Sequence variants of a nanobody designed against ClpS

The target is the ATP-dependent Clp protease adapter protein ClpS from Verrucomicrobiota.

Target sequence: MAVAQLTSPEVVKEESVEDKVKEAFDQLWGVIVWNDPINLMSYVVYVFQRVLKMSKQDATRHMLEVHNKGKSMVAKETKEKAELLVHQLQGFGLQATMEKT

Starting nanobody, numbered sequentially along the chain: QVQLVESGGGLVQAGGSLRLSCAASGSLSGLEFMGWYRQAPGKQRELVAAIFTNGSTLYGDFVKGRFTISRGNAKNTVYLQMNSLSVEDTAVYYCAAYIWVDDFTLVSYWGQGTQVTVSS

This is the structural model for those sequences.
């Protein structure tokens, strides 16, 4: 969608444009945090709680996944929200990326 | 301070089973999880299994359903049931406890380790 998109409805071509907008909104992106030897476990837990609004126990589980398995998918969101989360996680010094699910 | 004592290691034939136990003494206030790590000669220490205070668990990929971590009734003891052992499981197995000593400080305590040796 080159334009505007299209968070607002369009009447005449909306069935086709609406279908494409719905498809985009239905696609979720996974936010991935990768292992990083610089950051302390407790710092990663803090960042997960602050950025991702997780409980401490959930944040610690994800942190342990990152440490043990090299990465963890910590969120599934729309593209715009995932981009925001990735930028926020990177701003706290974590290695974060996103991918289509 | 927390002390951890492992037991149950030993020599076992491939395909066999062992059950490791870890008893914690001292204060477990702030405990987040307890778990088992292992280290084979020339390799880095790796997570085998973790059990959180809410009972949820996490396993290393190499476990492939062969091991089960559990907690004793008193919550200061954890067990690792190891089935279908192979030579690749030969290592020193360490018990660990991770404890929040304040909102931002996570401290780990470790046992001395117990040797597991799997013969072919």
């Amino acid at each position: 969608m080159a334009v505007a998109q299209l968070t607002s409805p369009e009447v005449v071509k909306e069935e086709s444009v609406e279908d494409k907008v719905k498809e985009a909104f239905d696609q979720l992106w996974g936010v991935i945090v990768w292992n990083d030897p610089i950051n302390l476990m407790s710092y990663v837990v803090y960042v997960f709680q602050r950025v991702l609004k997780m409980s401490k126990q959930d944040a610690t589980r994800h942190m342990l996944e990152v440490h043990n398995k090299g990465k963890s998918m910590v969120a599934k969101e729309t593209k715009e929200k995932a981009e925001l989360l990735v930028h926020q996680l990177q701003g706290f010094g974590l290695q974060a990326t996103m991918e289509k699910t | 301070q927390v002390q951890l004592v492992e037991s149950g290691g030993g020599l076992v034939q491939a395909g066999g089973s062992l059950r490791l136990s870890c008893a914690a003494s001292g204060s477990l206030s702030g405990l987040e999880f307890m778990g088992w790590y292992r280290q084979a000669p020339g390799k880095q220490r790796e997570l085998v299994a973790a059990i959180f205070t809410n009972g949820s668990t996490l396993y290393g990929d190499f476990v492939k359903g062969r091991f089960t971590i559990s907690r004793g009734n008193a919550k200061n003891t954890v067990y690792l049931q190891m089935n279908s052992l192979s030579v690749e499981d030969t290592a020193v197995y360490y018990c660990a406890a991770y404890i929040w000593v304040d909102d931002f400080t996570l401290v780990s305590y470790w046992g001395q380790g117990t040797q597991v040796t799997v013969s072919s």

All structures and binding changes described here are computational predictions, and none has been checked by experiment.

Round 1 takes the starting nanobody as the template and makes W100->F in CDR3, where the tryptophan lies against target S42, V45 and K56. The edit is flagged for a possible loss of predicted affinity and is not kept. The variant cannot be placed reliably on the target, but the smaller ring may cover this patch less well.

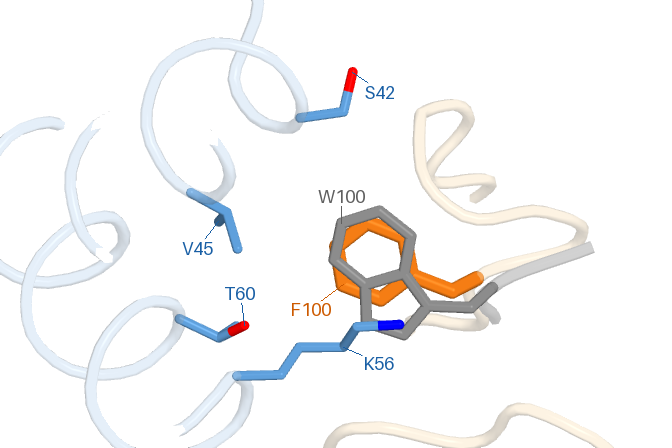
W100->F beside target S42, V45, K56 and T60, with the old side chain gray, the new one orange and target residues blue. These views use one predicted model apiece and draw its polar contacts as dashes; the description keeps to bonds found in a majority of the models.

Round 2 changes the binder by N54->Y in CDR2, replacing an asparagine that touches and hydrogen-bonds to target Q57. The predicted result is severely impaired binding, so N54 stays. No dependable complex emerges; a bulky ring probably cannot reproduce the short polar contact.

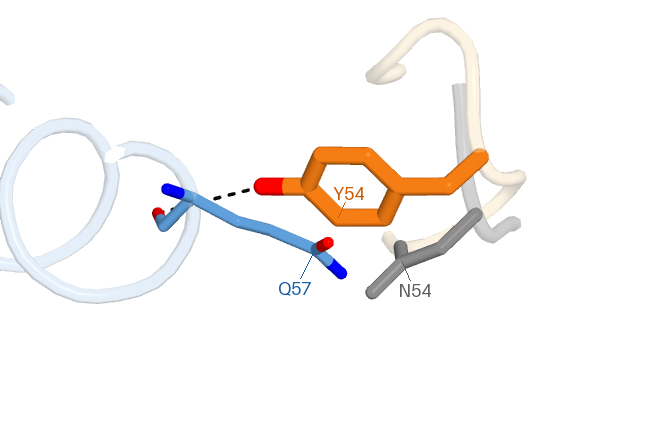
N54->Y beside target Q57.

Round 3 makes E32->M in CDR1, where the glutamate rests on target Q57 and T60. Modeling suggests that this loosens binding relative to the template, which is retained. The methionine's placement is uncertain, and the contacts do not explain the loss.

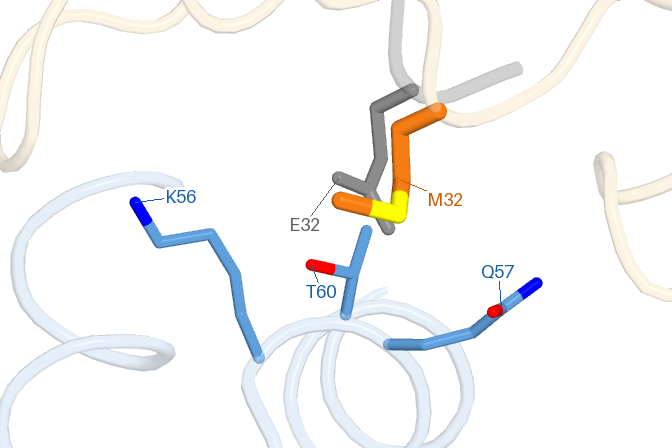
E32->M with target K56, Q57 and T60.

Round 4 makes T57->Y in CDR2, at a residue whose backbone hydrogen-bonds to target R61. The sequence containing it is expected to bind far more loosely and is dropped. Its binding geometry is unresolved. Tyrosine has the same backbone groups, so the cost may come from crowding or a shift in local conformation.

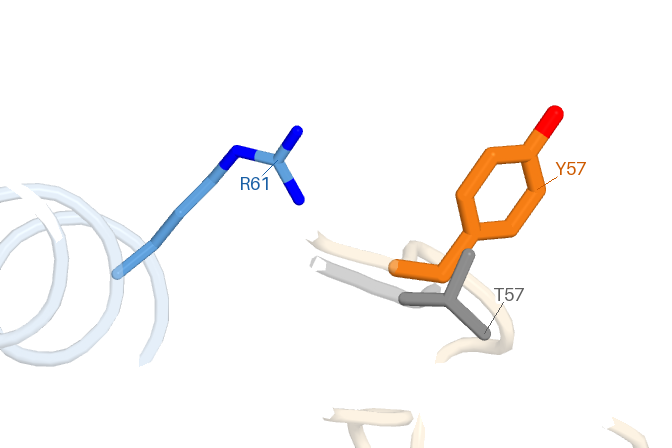
T57->Y next to target R61.

Round 5 makes L58->Y in CDR2, where the leucine sits against target L64 and E65. This leaves a much weaker predicted binder, and L58 is retained. No trustworthy pose results, though a rigid aromatic ring may fit this helical surface less well than an aliphatic chain.

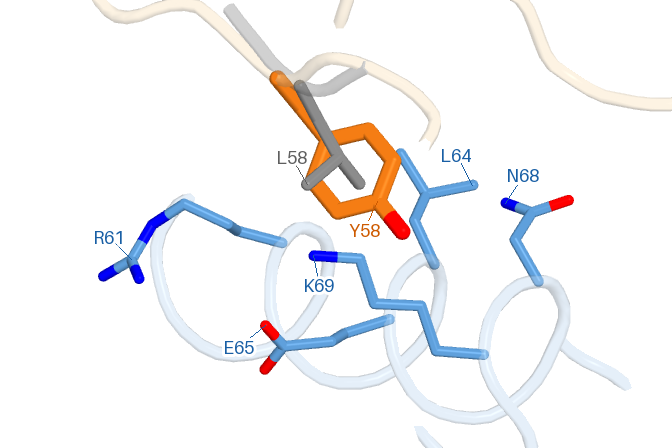
L58->Y among target R61, L64, E65, N68 and K69.

Round 6 makes E32->T + F52->Y. Both old residues touch target Q57 and T60, and binder F52 also meets target R61. The pair is flagged for a possible gain in predicted affinity and enters the template.

Binder T32 rests on target T60, while binder Y52 lies against target R61 and hydrogen-bonds to its backbone. Elsewhere, binder Y37 gains packing and a hydrogen bond with target N68, and binder L58 reaches target K69, while binder F33 and N54 let go of target T60 and Q57, respectively. The interface appears to shift, and this round alone cannot assign the gain to either edit.

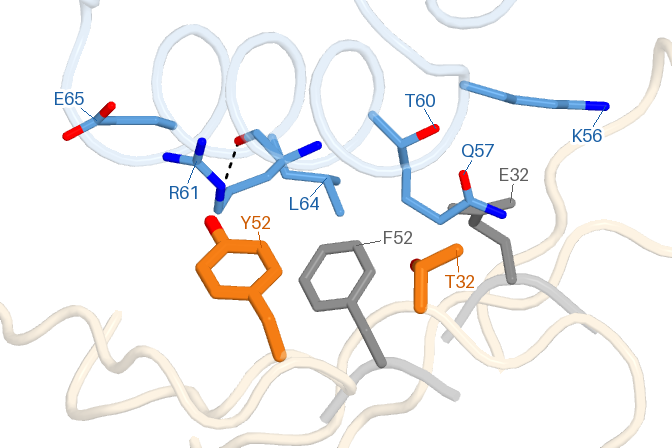
E32->T + F52->Y with target K56, Q57, T60, R61, L64 and E65.

Round 7 tests W100->F on the new template, where the tryptophan touches target S42, V45 and K56 and also hydrogen-bonds to target T60. A large impairment of binding is computed, and the edit is discarded. The new contacts are uncertain, but phenylalanine lacks the indole NH, and losing that hydrogen bond could explain a steeper cost than in round 1.

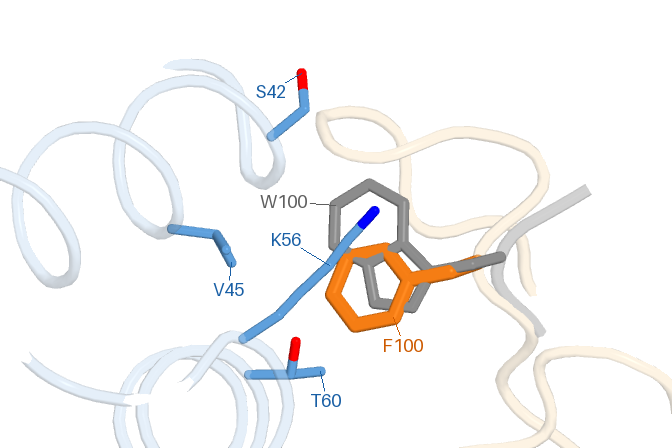
W100->F laid onto the earlier design's pose, with target S42, V45, K56 and T60.

Round 8 makes T32->E, restoring glutamate where threonine touches target T60. Modeling indicates much looser binding, so T32 stays. Although no reliable structure is obtained, the reversal suggests that threonine matters to the gain in round 6, perhaps because a carboxylate is costly to shield from water here.

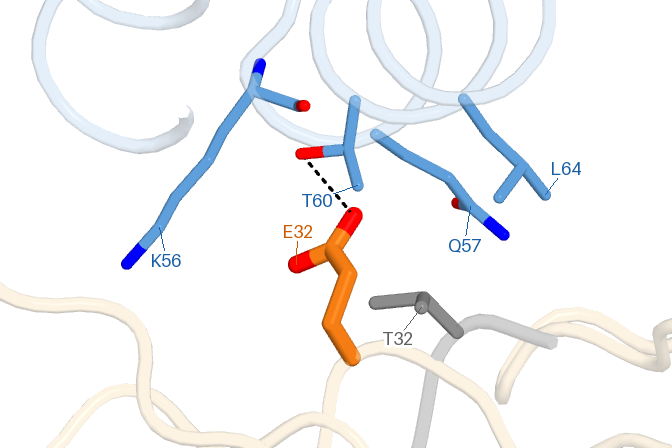
T32->E near target K56, Q57, T60 and L64.

Round 9 makes L58->M + W100->F. In this template the leucine touches target E65 and K69, and the tryptophan meets target S42, V45, K56 and T60. The sequence is predicted to bind far more loosely and is set aside. Its pose is undetermined; round 7 suggests that W100->F could account for the loss, so little is learned about methionine.

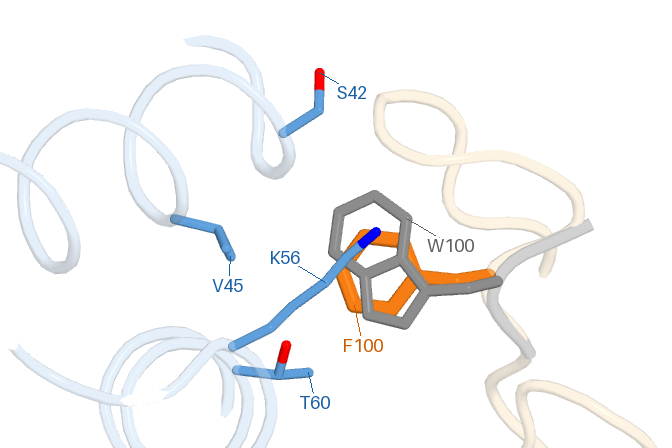
W100->F superposed on the earlier design's pose, beside target S42, V45, K56 and T60.

Round 10 makes Y52->F, removing the hydroxyl from a ring that lies on target R61 and hydrogen-bonds to its backbone. The edit yields a stronger predicted binder, which becomes the template.

Binder F52 contacts target T60, R61 and L64. Binder F33, L47 and N54 regain contact with target T60, L64 and Q57, respectively, while binder Y37 leaves target N68 and binder Y98 leaves target L64. Broader nonpolar packing seems to outweigh the lost hydrogen bonds. The template now differs from the start only by E32->T, which isolates that edit as favorable.

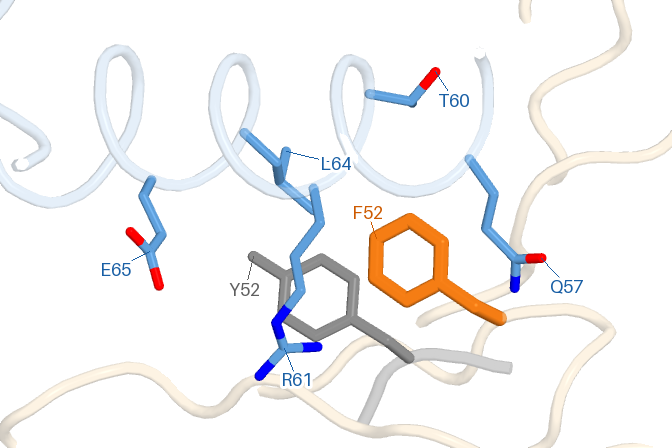
Y52->F with target Q57, T60, R61, L64 and E65.

Round 11 makes A50->D + L58->Y in CDR2. The alanine only grazes target L64, and the leucine rests on target L64 and E65. The pair is flagged for a possible large loss of predicted affinity and is rejected. No convincing complex is found. Tyrosine is already unfavorable alone in round 5, and a charge beside the nonpolar target L64 may add to the cost.

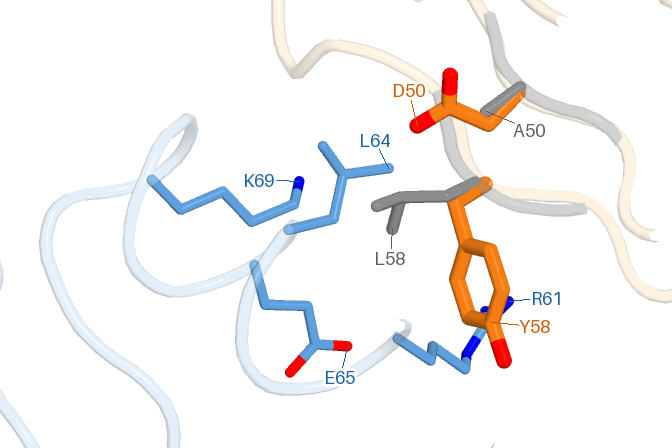
A50->D + L58->Y laid onto the earlier design's pose, with target R61, L64, E65 and K69.

Round 12 changes the binder by L58->W, again replacing the leucine on target L64 and E65. Heavily impaired binding is predicted, and the template stands. The arrangement is uncertain, but a second poorly tolerated aromatic suggests limited room for rings at this position.

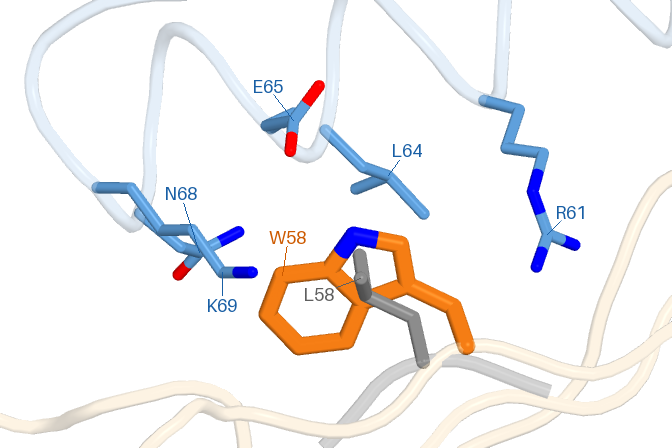
L58->W among target R61, L64, E65, N68 and K69.

Round 13 makes F52->E + N54->Q + L58->Q. The phenylalanine covers target T60, R61 and L64, the asparagine hydrogen-bonds to target Q57, and the leucine touches target L64 and E65. The modeled complex suggests looser binding than the template's, and none of the edits is kept.

Binder E52 only brushes target R61, binder Q54 preserves the bond to target Q57, and binder Q58 touches target E65 and hydrogen-bonds to target N68. Binder Y37 and Y98 pick up target N68 and L64, respectively. However, binder L47 leaves target L64, binder T57 loses its backbone bond to target R61, and binder D103 loses a salt bridge to target K56. The new polar contacts probably fail to repay the lost hydrophobic packing.

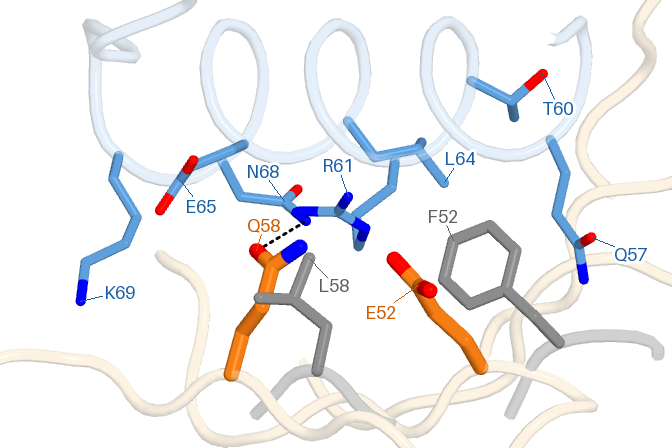
F52->E + L58->Q with target Q57, T60, R61, L64, E65, N68 and K69.

Round 14 makes T32->A + W100->E, replacing the threonine on target T60 and the tryptophan on target S42, V45 and K56. This sequence is computed to bind far more loosely and is dropped. It has no well-defined pose. Both edits remove packing surface, and any attraction between glutamate and target K56 is apparently too little to compensate.

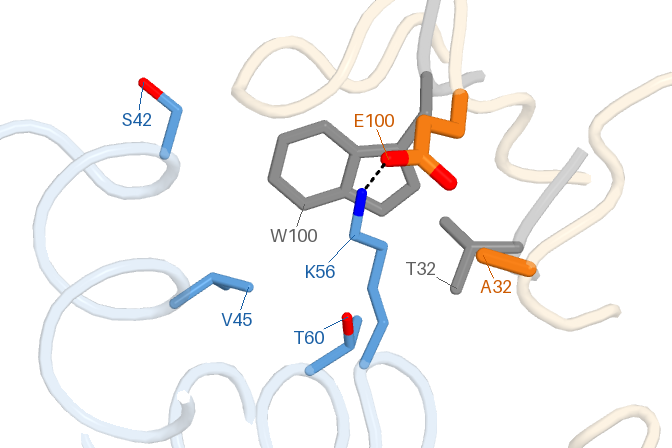
T32->A + W100->E beside target S42, V45, K56 and T60.

Round 15 makes N54->D + L58->M + W100->F. The asparagine hydrogen-bonds to target Q57, the leucine lies on target L64 and E65, and the tryptophan covers target S42, V45 and K56. Together the edits leave a stronger predicted binder, and all three pass into the template.

Binder D54 keeps the bond to target Q57 and adds a salt bridge to target R61. Binder M58 retains the leucine's partners, and binder F100 touches target V45 and K56. Backbone hydrogen bonds from binder T57 to target R61 and from binder D103 to target K56 disappear. The salt bridge is a plausible source of the gain, since the other two edits fare badly in round 9, but that template differs and N54->D is never tested alone.

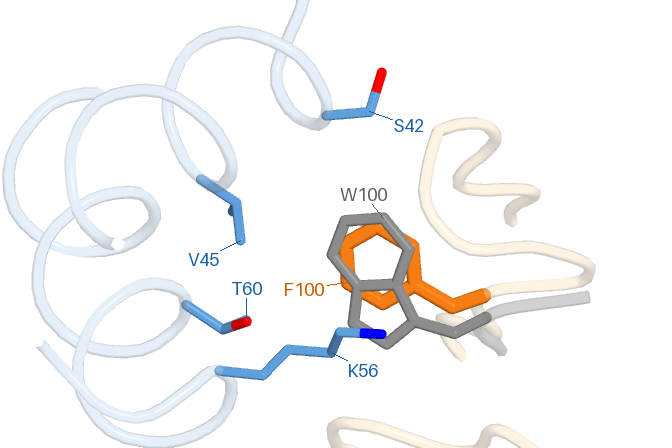
W100->F with target S42, V45, K56 and T60.

Round 16 makes F52->Q + F100->V. The first ring contacts target T60, R61 and L64, and the second target V45 and K56. The prediction flags a possible large affinity loss, so both rings stay. The variant cannot be positioned with confidence, but the result fits a need for aromatic surface at one or both sites.

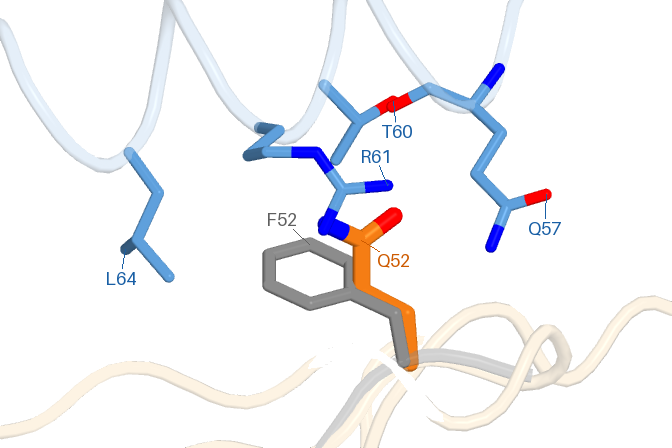
F52->Q laid onto the earlier design's pose, with target Q57, T60, R61 and L64.

Round 17 changes the binder by T32->F + T57->K + D103->E. Binder T32 touches target T60, binder T57 has no persistent partner, and binder D103 in CDR3 forms a salt bridge with target K56. Predicted binding is sharply impaired, and the template is unchanged. Without a reliable pose the cause remains open: the ring may crowd the helix, the lysine may repel target R61, or the longer acid may misalign the salt bridge.

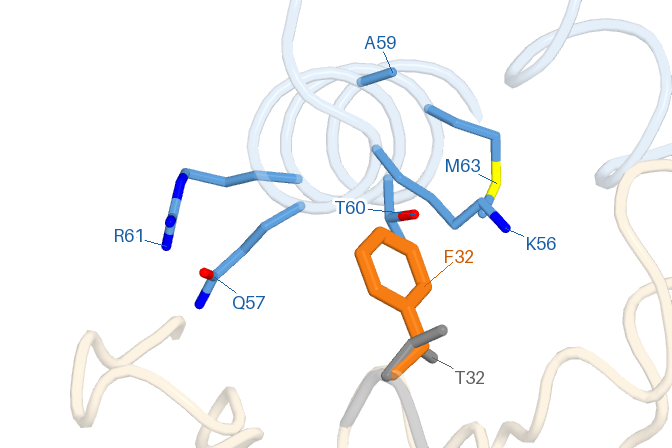
T32->F superposed on the earlier design's pose, near target K56, Q57, A59, T60, R61 and M63.

Round 18 makes T32->D + M58->L + Y98->W. The threonine meets target T60, the methionine target L64 and E65, and the CDR3 tyrosine target M41. Modeling points to much looser binding, and the set is discarded. The new contacts cannot be established. Leucine is tolerated in earlier templates, so the acid at binder position 32, echoing round 8, or the larger ring at 98 is a likelier cause.

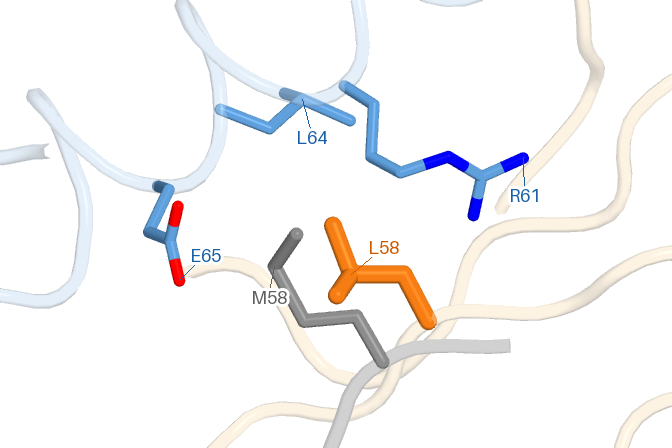
M58->L beside target R61, L64 and E65.

Round 19 makes T32->M, replacing the threonine that rests on target T60. The sequence containing it is predicted to bind more tightly and becomes the template. Binder M32 extends across target K56, Q57 and T60, probably adding packing with a flexible, uncharged chain. Methionine at this position is unfavorable in round 3, so its benefit appears to depend on the edits since made at binder positions 54, 58 and 100; the contacts do not show how.

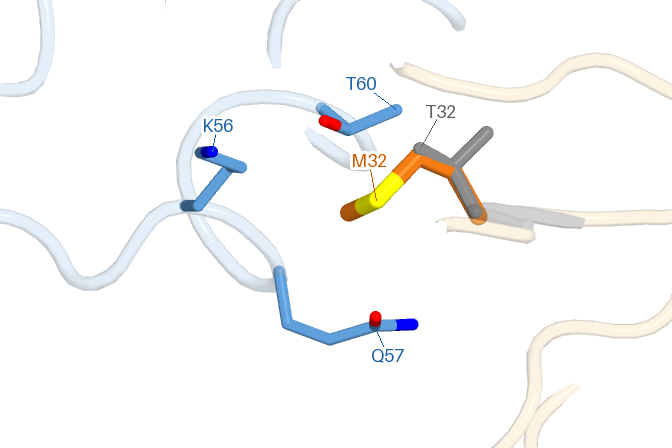
T32->M with target K56, Q57 and T60.

The best design overall is that of round 19. It carries E32->M + N54->D + L58->M + W100->F relative to the start, ranks far above it in predicted binding, and has a confidently modeled interface.

Final sequence: QVQLVESGGGLVQAGGSLRLSCAASGSLSGLMFMGWYRQAPGKQRELVAAIFTDGSTMYGDFVKGRFTISRGNAKNTVYLQMNSLSVEDTAVYYCAAYIFVDDFTLVSYWGQGTQVTVSS

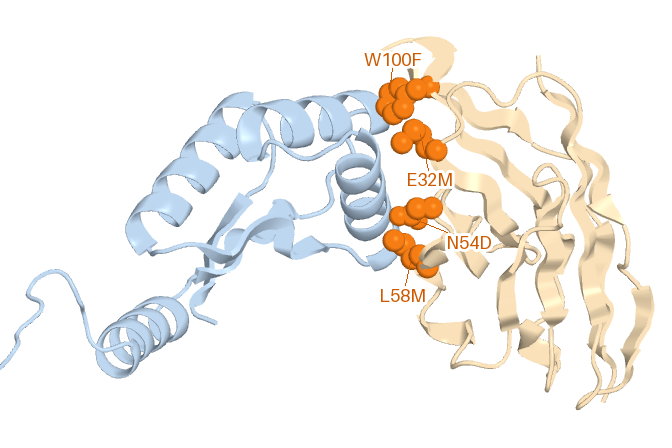
The whole final complex, with the target pale blue, the binder pale orange and side chains that differ from the start as orange spheres.

The predictions favor a binder that covers the helical surface around target T60 and L64 with nonpolar side chains. Phenylalanine is preferred at binder position 52 and methionine or leucine at 58, supported by binder F33 and L47. Binder position 32 favors an uncharged, nonaromatic residue: threonine serves, and methionine does better in the final context. In CDR3, binder position 100 favors an aromatic ring against target S42, V45 and K56, with tryptophan outranking phenylalanine whenever that edit is made alone. Binder Y98, F104 and L106 extend this patch over target M41, S42 and Y46.

Around this core, the predictions favor acids facing the target's basic residues, with binder D54, D61 and D103 paired with target R61, K69 and K56, respectively. Binder T53, S56 and the Y59 backbone add hydrogen bonds to target Q57, R61 and K69. The predictions disfavor tyrosine at binder positions 54 and 57, large aromatics at 58 and acids at 32. On the weaker evidence of combined edits, they also disfavor giving up the rings at 52 and 100. Because the same residue can fare differently on different templates, each preference is best rechecked when its neighbors change.